Substitutions in a nanobody directed at a bacterial ACT domain-containing protein

An aspartate on a helix, next to a leucine, marked one edge of the site on the target, a bacterial ACT domain-containing protein. The site ran along that helix and across a second helix and its adjoining loop. The binder was a 118-residue nanobody.

Target sequence: MYYKINRVDYFYTTVKDQPGEAYKLLSALADLGVNLLAFNAIPLGAAGAQMSLFPEDPSLLTSIAKQAGIPLEGPNPALLIQGDDKIGVLAEIHEKLYAADINVYSANCVTTGKGTFGYLVYLRPDEYDKALSALGI

Starting nanobody sequence: EVQLVESGGGLVQPGGSLRLSCTASGMIFEILLMGWYRQAPGNQRELAATIFKRGVEWYADSVKGRFTISRDKNTVYLQMNSLKPEDTAVYYCHLLTRDRSGEVFQYWGQGTQVTVSS

Predicted structure:
Amino acid sequence: MYYKINRVDYFYTTVKDQPGEAYKLLSALADLGVNLLAFNAIPLGAAGAQMSLFPEDPSLLTSIAKQAGIPLEGPNPALLIQGDDKIGVLAEIHEKLYAADINVYSANCVTTGKGTFGYLVYLRPDEYDKALSALGI
Amino acid sequence: EVQLVESGGGLVQPGGSLRLSCTASGMIFEILLMGWYRQAPGNQRELAATIFKRGVEWYADSVKGRFTISRDKNTVYLQMNSLKPEDTAVYYCHLLTRDRSGEVFQYWGQGTQVTVSS
Repeated sequence: MYYKINRVDYFYTTVKDQPGEAYKLLSALADLGVNLLAFNAIPLGAAGAQMSLFPEDPSLLTSIAKQAGIPLEGPNPALLIQGDDKIGVLAEIHEKLYAADINVYSANCVTTGKGTFGYLVYLRPDEYDKALSALGI
Repeated sequence: EVQLVESGGGLVQPGGSLRLSCTASGMIFEILLMGWYRQAPGNQRELAATIFKRGVEWYADSVKGRFTISRDKNTVYLQMNSLKPEDTAVYYCHLLTRDRSGEVFQYWGQGTQVTVSS
């Protein structure tokens, strides 16, 4: 079973919880040439929605967002795990993290539907090195 | 050499309207956005409005609903309605471009004065 693990950075901004706000942000980023590895939208109730951006190039995102007047908070770390989508791959990953006494606070996994997956894992900041070691990095 | 030429500023009474225009000239491969920043005396320059390549419009909260940005090719316009004394500032045209190699460049106009006074 084969998968790749990368430390990635994400940034967030809060938009009003109104139709079209995610489109406006994503369209602006695309026009600026920003490519995203992942995107999350998390409702915050009356405060709006938190848009989390996982750029392929964090330096490009921060530089061009500043020039375009797009407010961003970050960088924030996460793990991105990608590989072949075989039965039990997530259980294997979590078995290794559990054996290392690592608590996963949040995680999202999606499949391409064509035999591969992407898995975002959020940990305590002080557990990243331990997690990478447990996963064989 | 890329140059920005602004026009349309002036003196207007509260509640009045002005239309700013700015034309980008020179060798430009790709326009990423055009927009308007403003600077009142003693303050930092702040965004008023931006229009992106595909036409998405962004506005500062202080001008939303009163200002409308639009673009025709290399010319950006700012229609300013229901003007208030707080809108008094120098308005600067803003341009971001990308060259053939993918490098991003920023340009600013010389500024045009808008004064809202009774």

All structures and binding effects were computed rather than measured. Residues were numbered sequentially along each chain, not by an antibody scheme.

In the starting model, binder Arg54 formed a salt bridge with target Asp31, and binder Phe52 lay against target Ala28, Leu32 and Ala68. Each trial modified the best design so far, termed the parent, and was compared with it.

(1) Changing Leu32 to Gly, Leu33 to Lys, Phe52 to Arg and Arg54 to Phe severely compromised predicted affinity. In the parent, the first three residues had covered target Ala28, Leu32 and Ala68, while the fourth paired with Asp31. The variant could not be placed reliably. Bringing two positive charges onto a nonpolar patch may have contributed, and the parent was kept.

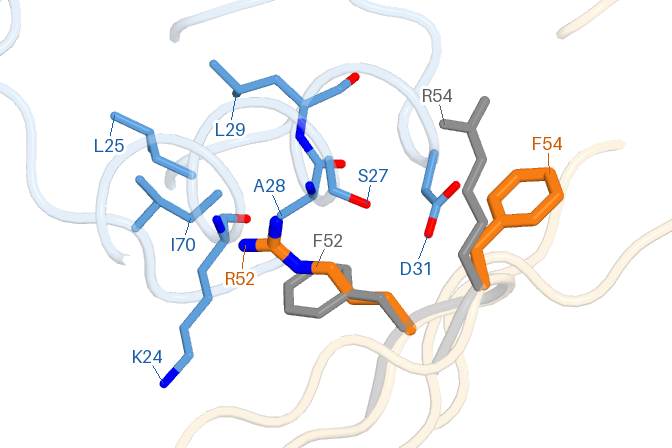
Arg54 to Phe and Phe52 to Arg, overlaid on the parent's pose, with old side chains gray, new ones orange and target residues, including Ala28, Asp31 and Ile70, blue. The close-ups each come from a single predicted structure, whose polar contacts are dashed; only those that persist from model to model count as bonds in the text.

(2) This trial examined Leu33 to Phe, Arg54 to Leu, Trp58 to Phe and Arg98 to Asn: predicted binding worsened greatly. The original residues had touched target Ala68, Asp31, Leu25 and the Leu32 backbone, respectively. With all three CDR loops altered and no dependable model of the complex, the loss could not be assigned to one substitution.

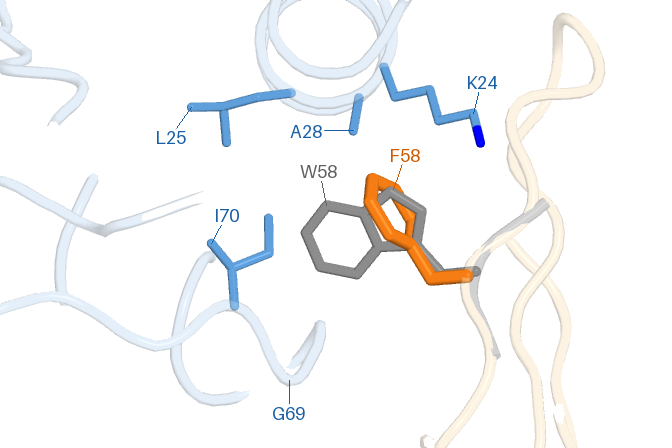
Trp58 to Phe, overlaid on the parent's pose near target Lys24, Leu25 and Ile70.

(3) For Arg54 to Leu with Glu103 to Lys, the prediction was much poorer binding. Leucine could not reproduce the salt bridge to target Asp31, and the charge reversal in CDR3 affected a residue with no persistent target contact. The variant's position was too uncertain to show which change mattered.

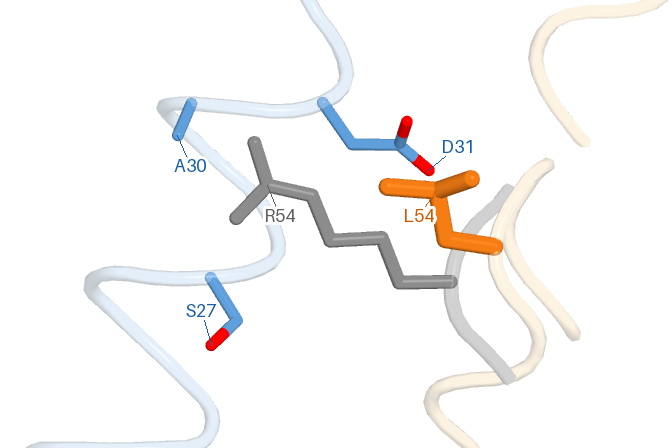
Arg54 to Leu beside target Ser27, Ala30 and Asp31.

(4) The Trp58 to Met and Phe105 to Leu substitutions boosted predicted affinity. In CDR2, tryptophan had rested on target Leu25, whereas methionine only grazed Lys24, Leu25 and Ala28. CDR3 position 105 made no lasting contact in either form, but binder Leu96 gained one with target Ala68. A slimmer residue at 58 may have let the surfaces settle together, although neither change was tested alone. This variant became the parent.

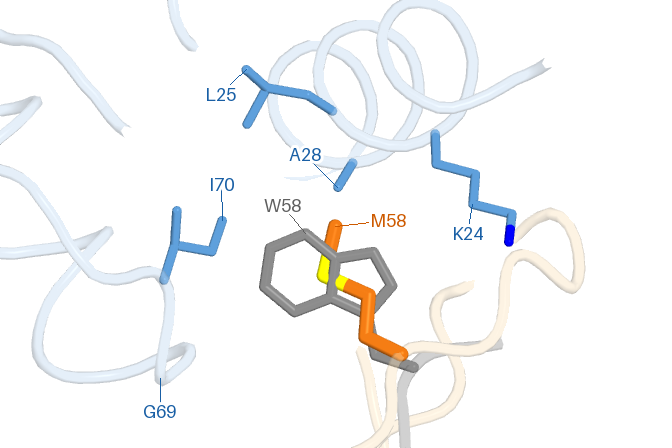
Trp58 to Met beside target Lys24, Leu25 and Ala28.

(5) Leu33 to Ala, Arg54 to Leu and Leu96 to Phe were assessed together: modelled binding worsened sharply. Alanine gave up a CDR1 contact with target Ala68, and Leu54 lay on target Tyr23 and Lys24 instead of Asp31. In CDR3, Phe96 kept target Gln67 and Ala68 and also reached Leu32. The binder shifted and its Lys53 took over the Asp31 salt bridge, apparently without offsetting the losses.

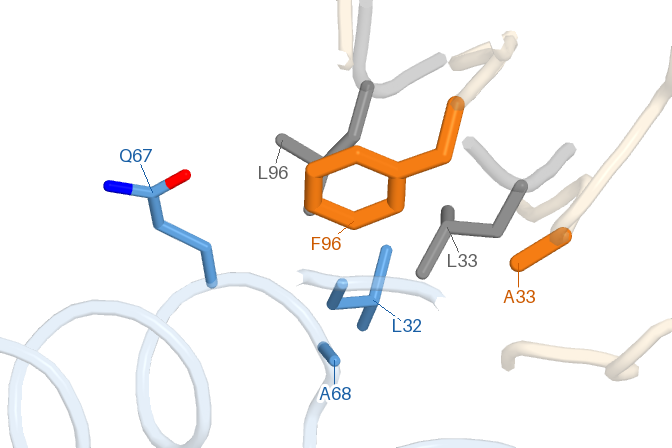
Leu96 to Phe and Leu33 to Ala near target Leu32, Gln67 and Ala68.

(6) The net result of Arg54 to Leu, Leu96 to Phe and Arg100 to Ser was poorer predicted binding. Position 54 again exchanged target Asp31 for Tyr23 and Lys24, while position 96 traded target Ala68 for Leu32. Position 100 had no stable contact before or after. Binder Lys53 lost its packing and backbone hydrogen bond with Asp31, which may have added to the cost.

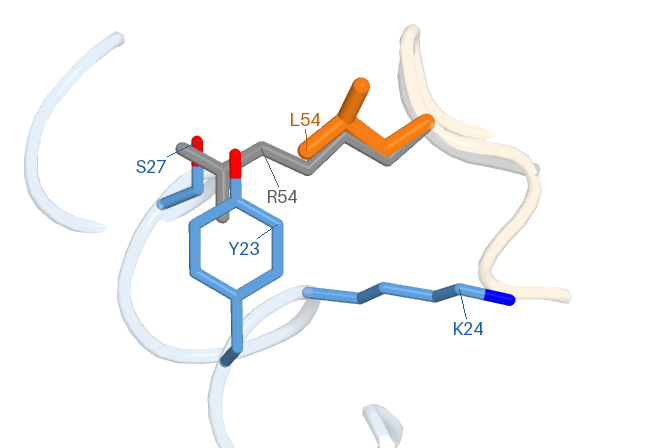
Arg54 to Leu near target Tyr23, Lys24 and Ser27, with the parent overlaid on the new pose.

(7) Changing only Arg54 to Leu and Leu96 to Phe compromised predicted affinity. The binder shifted, with the same contact changes as in trial 6, so Ser100 had not been needed for that loss. New hydrogen bonds from framework Tyr37 to the backbone of target Lys66 and Gln67 were evidently insufficient. The steeper decline in trial 5 suggested that Ala33 was costly in this background.

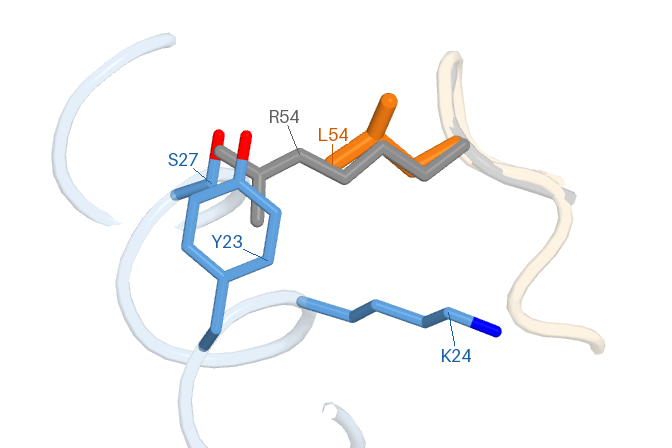
Arg54 to Leu beside target Tyr23, Lys24 and Ser27, with the parent superposed on the new pose.

(8) This trial combined Arg54 to Leu, Val56 to Leu and Arg98 to Lys: predicted binding improved. Leu54 left target Asp31 for Tyr23 and Lys24, previously covered by Val56, and Leu56 lay on target Lys24 and Leu25. The hydrogen bond from position 98 moved from the backbone of target Leu32 to that of Asp31. As the binder shifted, its Tyr37 bonded to the backbone of target Lys66 and Gln67.

The two leucines plausibly suited this stretch of helix, where even lysine offers a nonpolar stem. Comparison with trial 7 implied that Phe96 had been a liability, that Leu54 needed its new partners, or both. All three substitutions were carried forward.

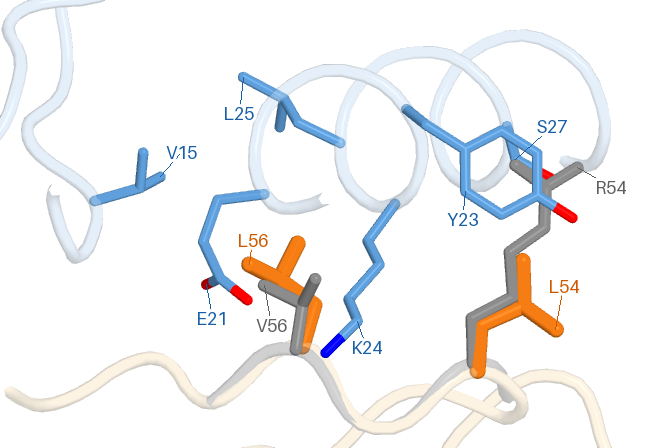
Val56 to Leu and Arg54 to Leu near target Tyr23, Lys24 and Leu25, with the parent overlaid on the new pose.

(9) For Phe29 to Tyr, Leu33 to Ala, Val104 to Leu and Gln106 to Asp, the prediction was improved binding. Position 29 still lacked a steady contact, and Ala33 merely brushed target Ala68, where leucine had packed. Leu104 retained target Leu32, and Asp106 preserved a hydrogen bond to target Gln67. Binder Thr50 exchanged a bond to the target Ala68 backbone for contact with Gly69. These modest differences did not clearly explain the gain. The variant became the parent.

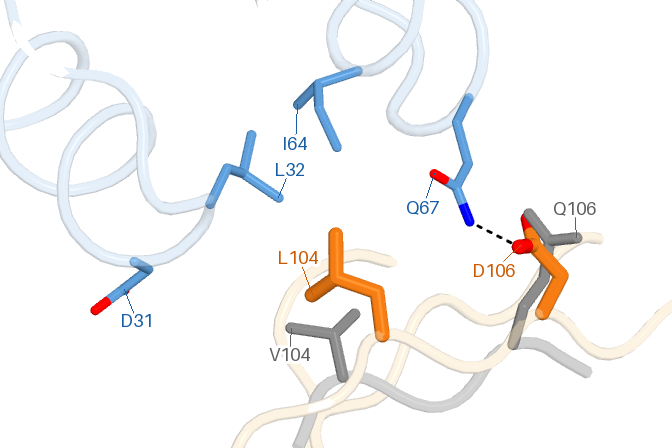
Val104 to Leu and Gln106 to Asp near target Leu32, Ile64 and Gln67.

(10) Reverting Leu54 to Arg, Leu56 to Val, Met58 to Trp and Asp106 to Gln greatly reduced predicted affinity. Arg54 regained its salt bridge with target Asp31, but Val56 lost target Leu25 and Gln106 lacked the bond to target Gln67. Met58 had by now lain on target Ile70 and Pro71, whereas tryptophan touched Leu25 and Ile70. The binder moved and its Tyr37 released target Lys66, suggesting that the salt bridge was worth less than the arrangement lost.

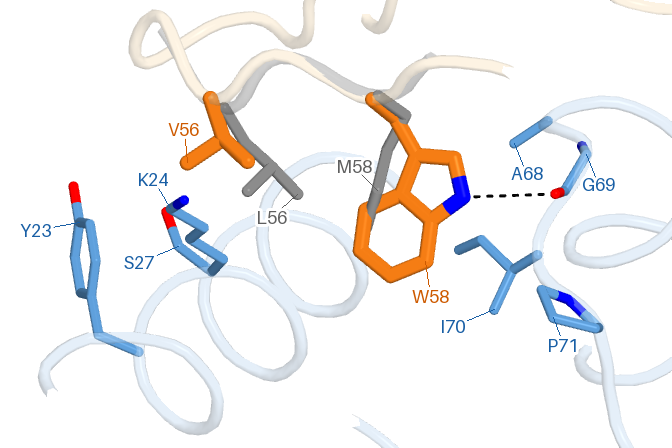
Met58 to Trp and Leu56 to Val near target Tyr23, Lys24, Ile70 and Pro71, with the parent overlaid on the new pose.

(11) Leu32 to Phe, Leu56 to Lys and Tyr59 to Trp were evaluated next: computed binding deteriorated markedly. In the parent, binder Leu32 had touched target Asp31, Leu56 had covered target Lys24 and Leu25, and Tyr59 had skimmed target Pro71. No trustworthy pose emerged. Repulsion between the new lysine and target Lys24 was one possible cause.

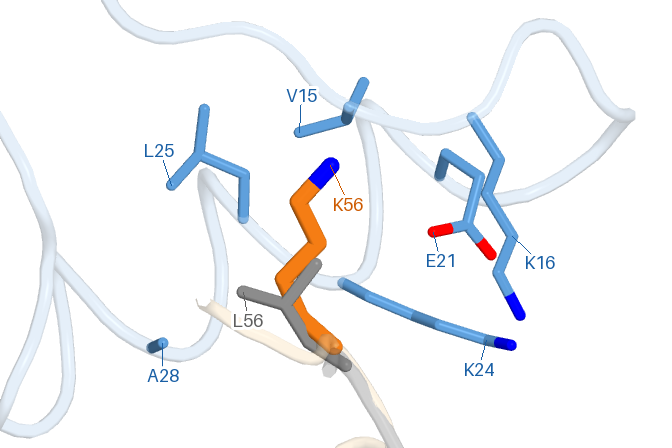
Leu56 to Lys, overlaid on the parent's pose near target Lys16, Lys24 and Leu25.

(12) The overall result of Glu30 to Asn, Leu56 to Ile, Lys98 to Arg and Arg100 to Ala was poorer predicted binding. Asn30 removed a negative charge near target Asp31, and Ile56 added target Val15 to the existing contacts. Arg98 kept the bond to the Asp31 backbone, and position 100 remained unengaged. These seemingly harmless changes left the decline unexplained.

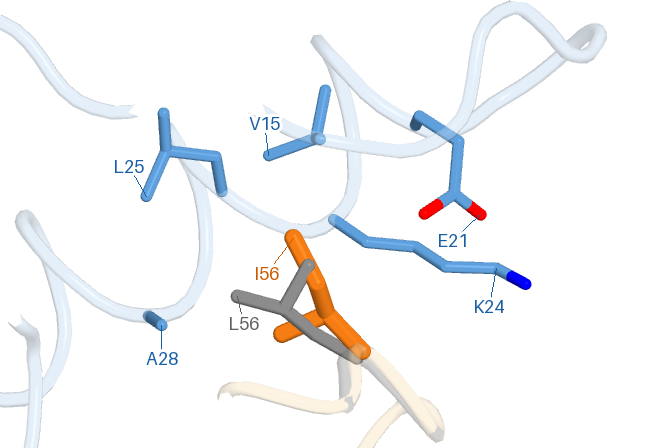
Leu56 to Ile beside target Val15, Lys24 and Leu25.

(13) The Leu96 to Ile and Leu104 to Phe substitutions lowered predicted affinity. Ile96 still met target Gln67 and Ala68, and Phe104 touched target Asp31 as well as Leu32. However, binder Lys98 and Asp106 lost their hydrogen bonds to Asp31 and Gln67. Altered branching or added bulk may have displaced these CDR3 neighbours.

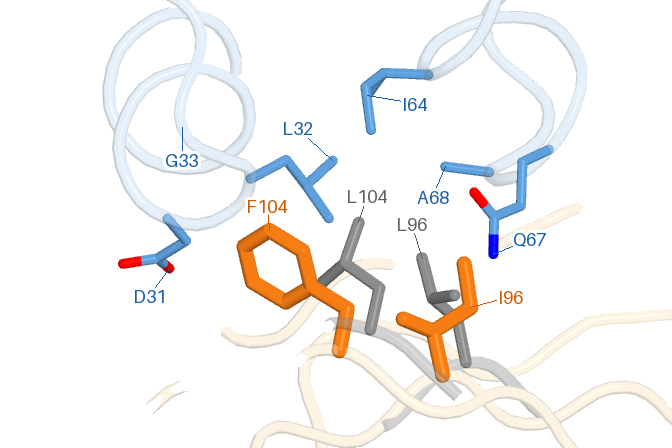
Leu96 to Ile and Leu104 to Phe near target Asp31, Leu32, Gln67 and Ala68.

(14) This trial tested Phe52 to Leu, Leu54 to Val, Lys98 to Pro and Asp106 to Ile: predicted binding fell steeply. Leu52 kept target Ala28 and Ile70 but lost Ala68, and Val54 met target Lys24 instead of Tyr23. The side chains of Pro98 and Ile106 could not hydrogen-bond to target Asp31 and Gln67. Reduced packing and lost polar contacts probably compounded each other.

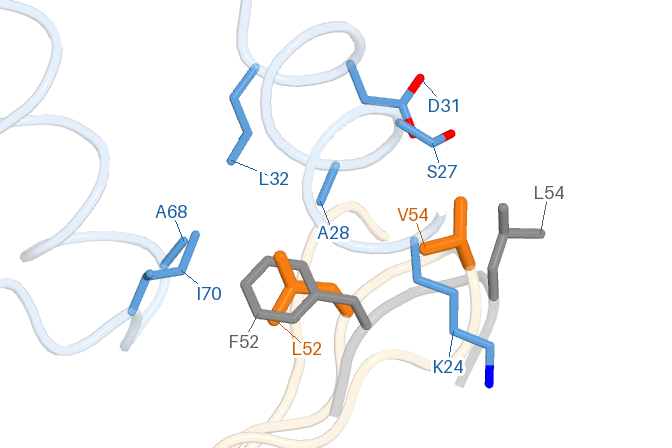
Phe52 to Leu and Leu54 to Val near target Lys24, Ala28, Ala68 and Ile70.

(15) For Ala33 to Leu, Leu54 to Arg, Lys98 to Arg and Leu104 to Val, the prediction was far poorer binding. Leu33 regained target Ala68, Arg54 left target Tyr23 to pair with Asp31, and Arg98 kept the backbone bond there. Val104 lost target Leu32. Binder Tyr37 also lost its bonds to the backbone of target Lys66, Gln67 and Gly69, which may have outweighed the recovered contacts.

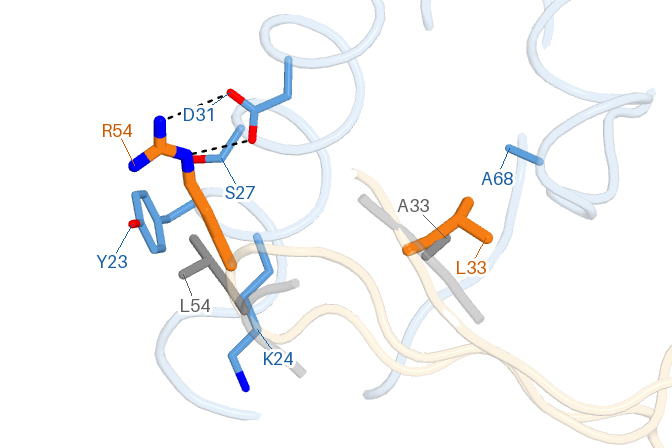
Leu54 to Arg and Ala33 to Leu near target Tyr23, Asp31 and Ala68.

(16) Changing Leu54 to Glu, Met58 to Asp and Leu104 to Ala strongly compromised predicted affinity. The parent's side chains had covered target Tyr23, the Ile70–Pro71 pair and Leu32, respectively. The variant had no well-defined placement. Carboxylates are costly to bury against nonpolar surfaces, and alanine was probably too short to replace leucine.

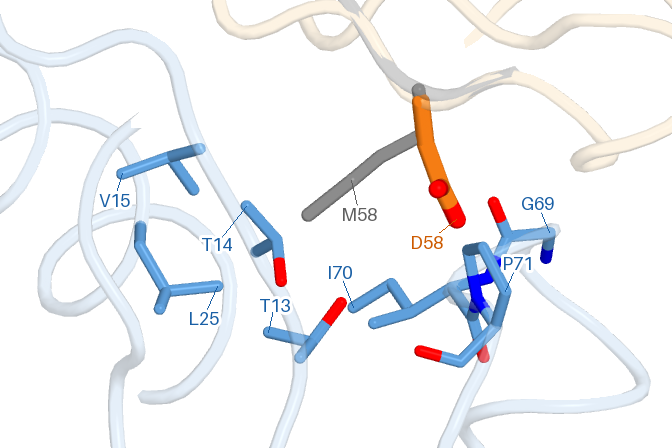
Met58 to Asp, overlaid on the parent's pose near target Val15, Ile70 and Pro71.

(17) Phe52 to Tyr, Leu56 to Phe and Tyr59 to Arg were examined together: modelled binding worsened greatly. Both new rings kept the earlier contacts, with Tyr52 adding a bond to the target Ala68 backbone and Phe56 reaching target Val15. Position 59, formerly grazing target Pro71, now placed a positive charge near target Lys16. Binder Tyr37 lost its bonds to target Lys66 and Gln67, and binder Leu47 left Pro71. Repulsion or crowding may have disturbed these framework contacts.

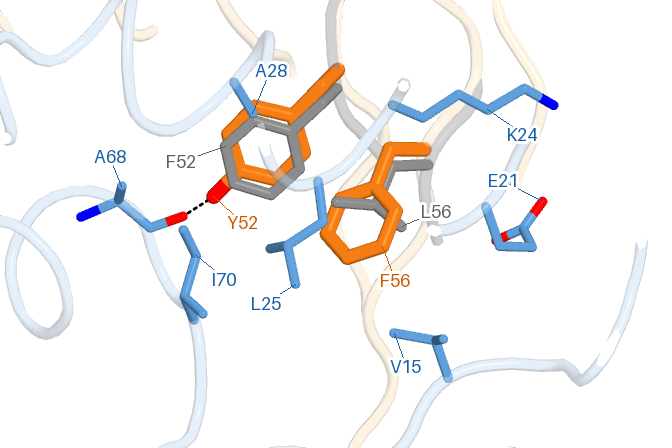
Phe52 to Tyr and Leu56 to Phe near target Val15, Leu25, Ala28 and Ala68.

The best design came from trial 9, with a confidently modelled interface and far better predicted binding than the start. It carried Tyr29, Ala33, Leu54, Leu56, Met58, Lys98, Leu104, Leu105 and Asp106.

Final nanobody sequence: EVQLVESGGGLVQPGGSLRLSCTASGMIYEILAMGWYRQAPGNQRELAATIFKLGLEMYADSVKGRFTISRDKNTVYLQMNSLKPEDTAVYYCHLLTKDRSGELLDYWGQGTQVTVSS

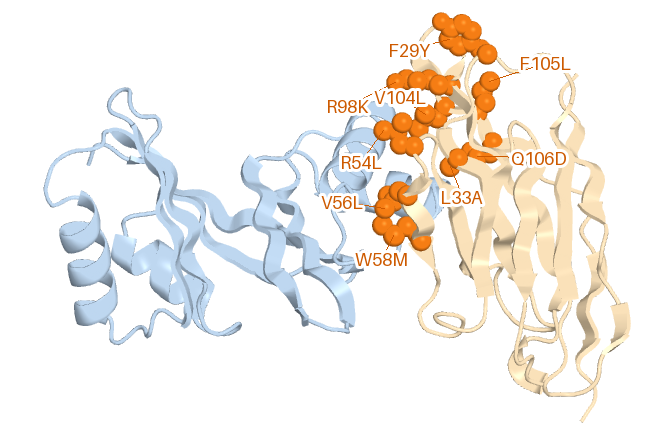
The final complex, with the target pale blue, the binder pale orange and side chains differing from the start shown as orange spheres.

Because substitutions came in groups, preferences at single positions remained inferences. The predictions favored a nonpolar CDR2 face: phenylalanine at 52 against target Ala28, Ala68 and Ile70, leucines at 54 and 56 along target Tyr23 to Leu25, and flexible methionine at 58 on target Ile70 and Pro71. In CDR3, they favored leucine at 96 against target Gln67 and Ala68, and at 104 against target Leu32.

Polar contacts bordered this face. Binder Tyr37 bonded to the backbone of target Lys66, Gln67 and Gly69, and binder Asp106 to Gln67. Binder Lys53 and Lys98 engaged the charge and backbone of target Asp31, respectively, while binder Glu57 paired with target Lys16.

Once this arrangement was in place, the predictions disfavored combinations that put charges at 54, 56 or 58, even the arginine that paired with Asp31. They also ran against variants with aromatic bulk at 96 or 104, a positive charge near target Lys16, or added contacts that came at the expense of the Tyr37 hydrogen bonds.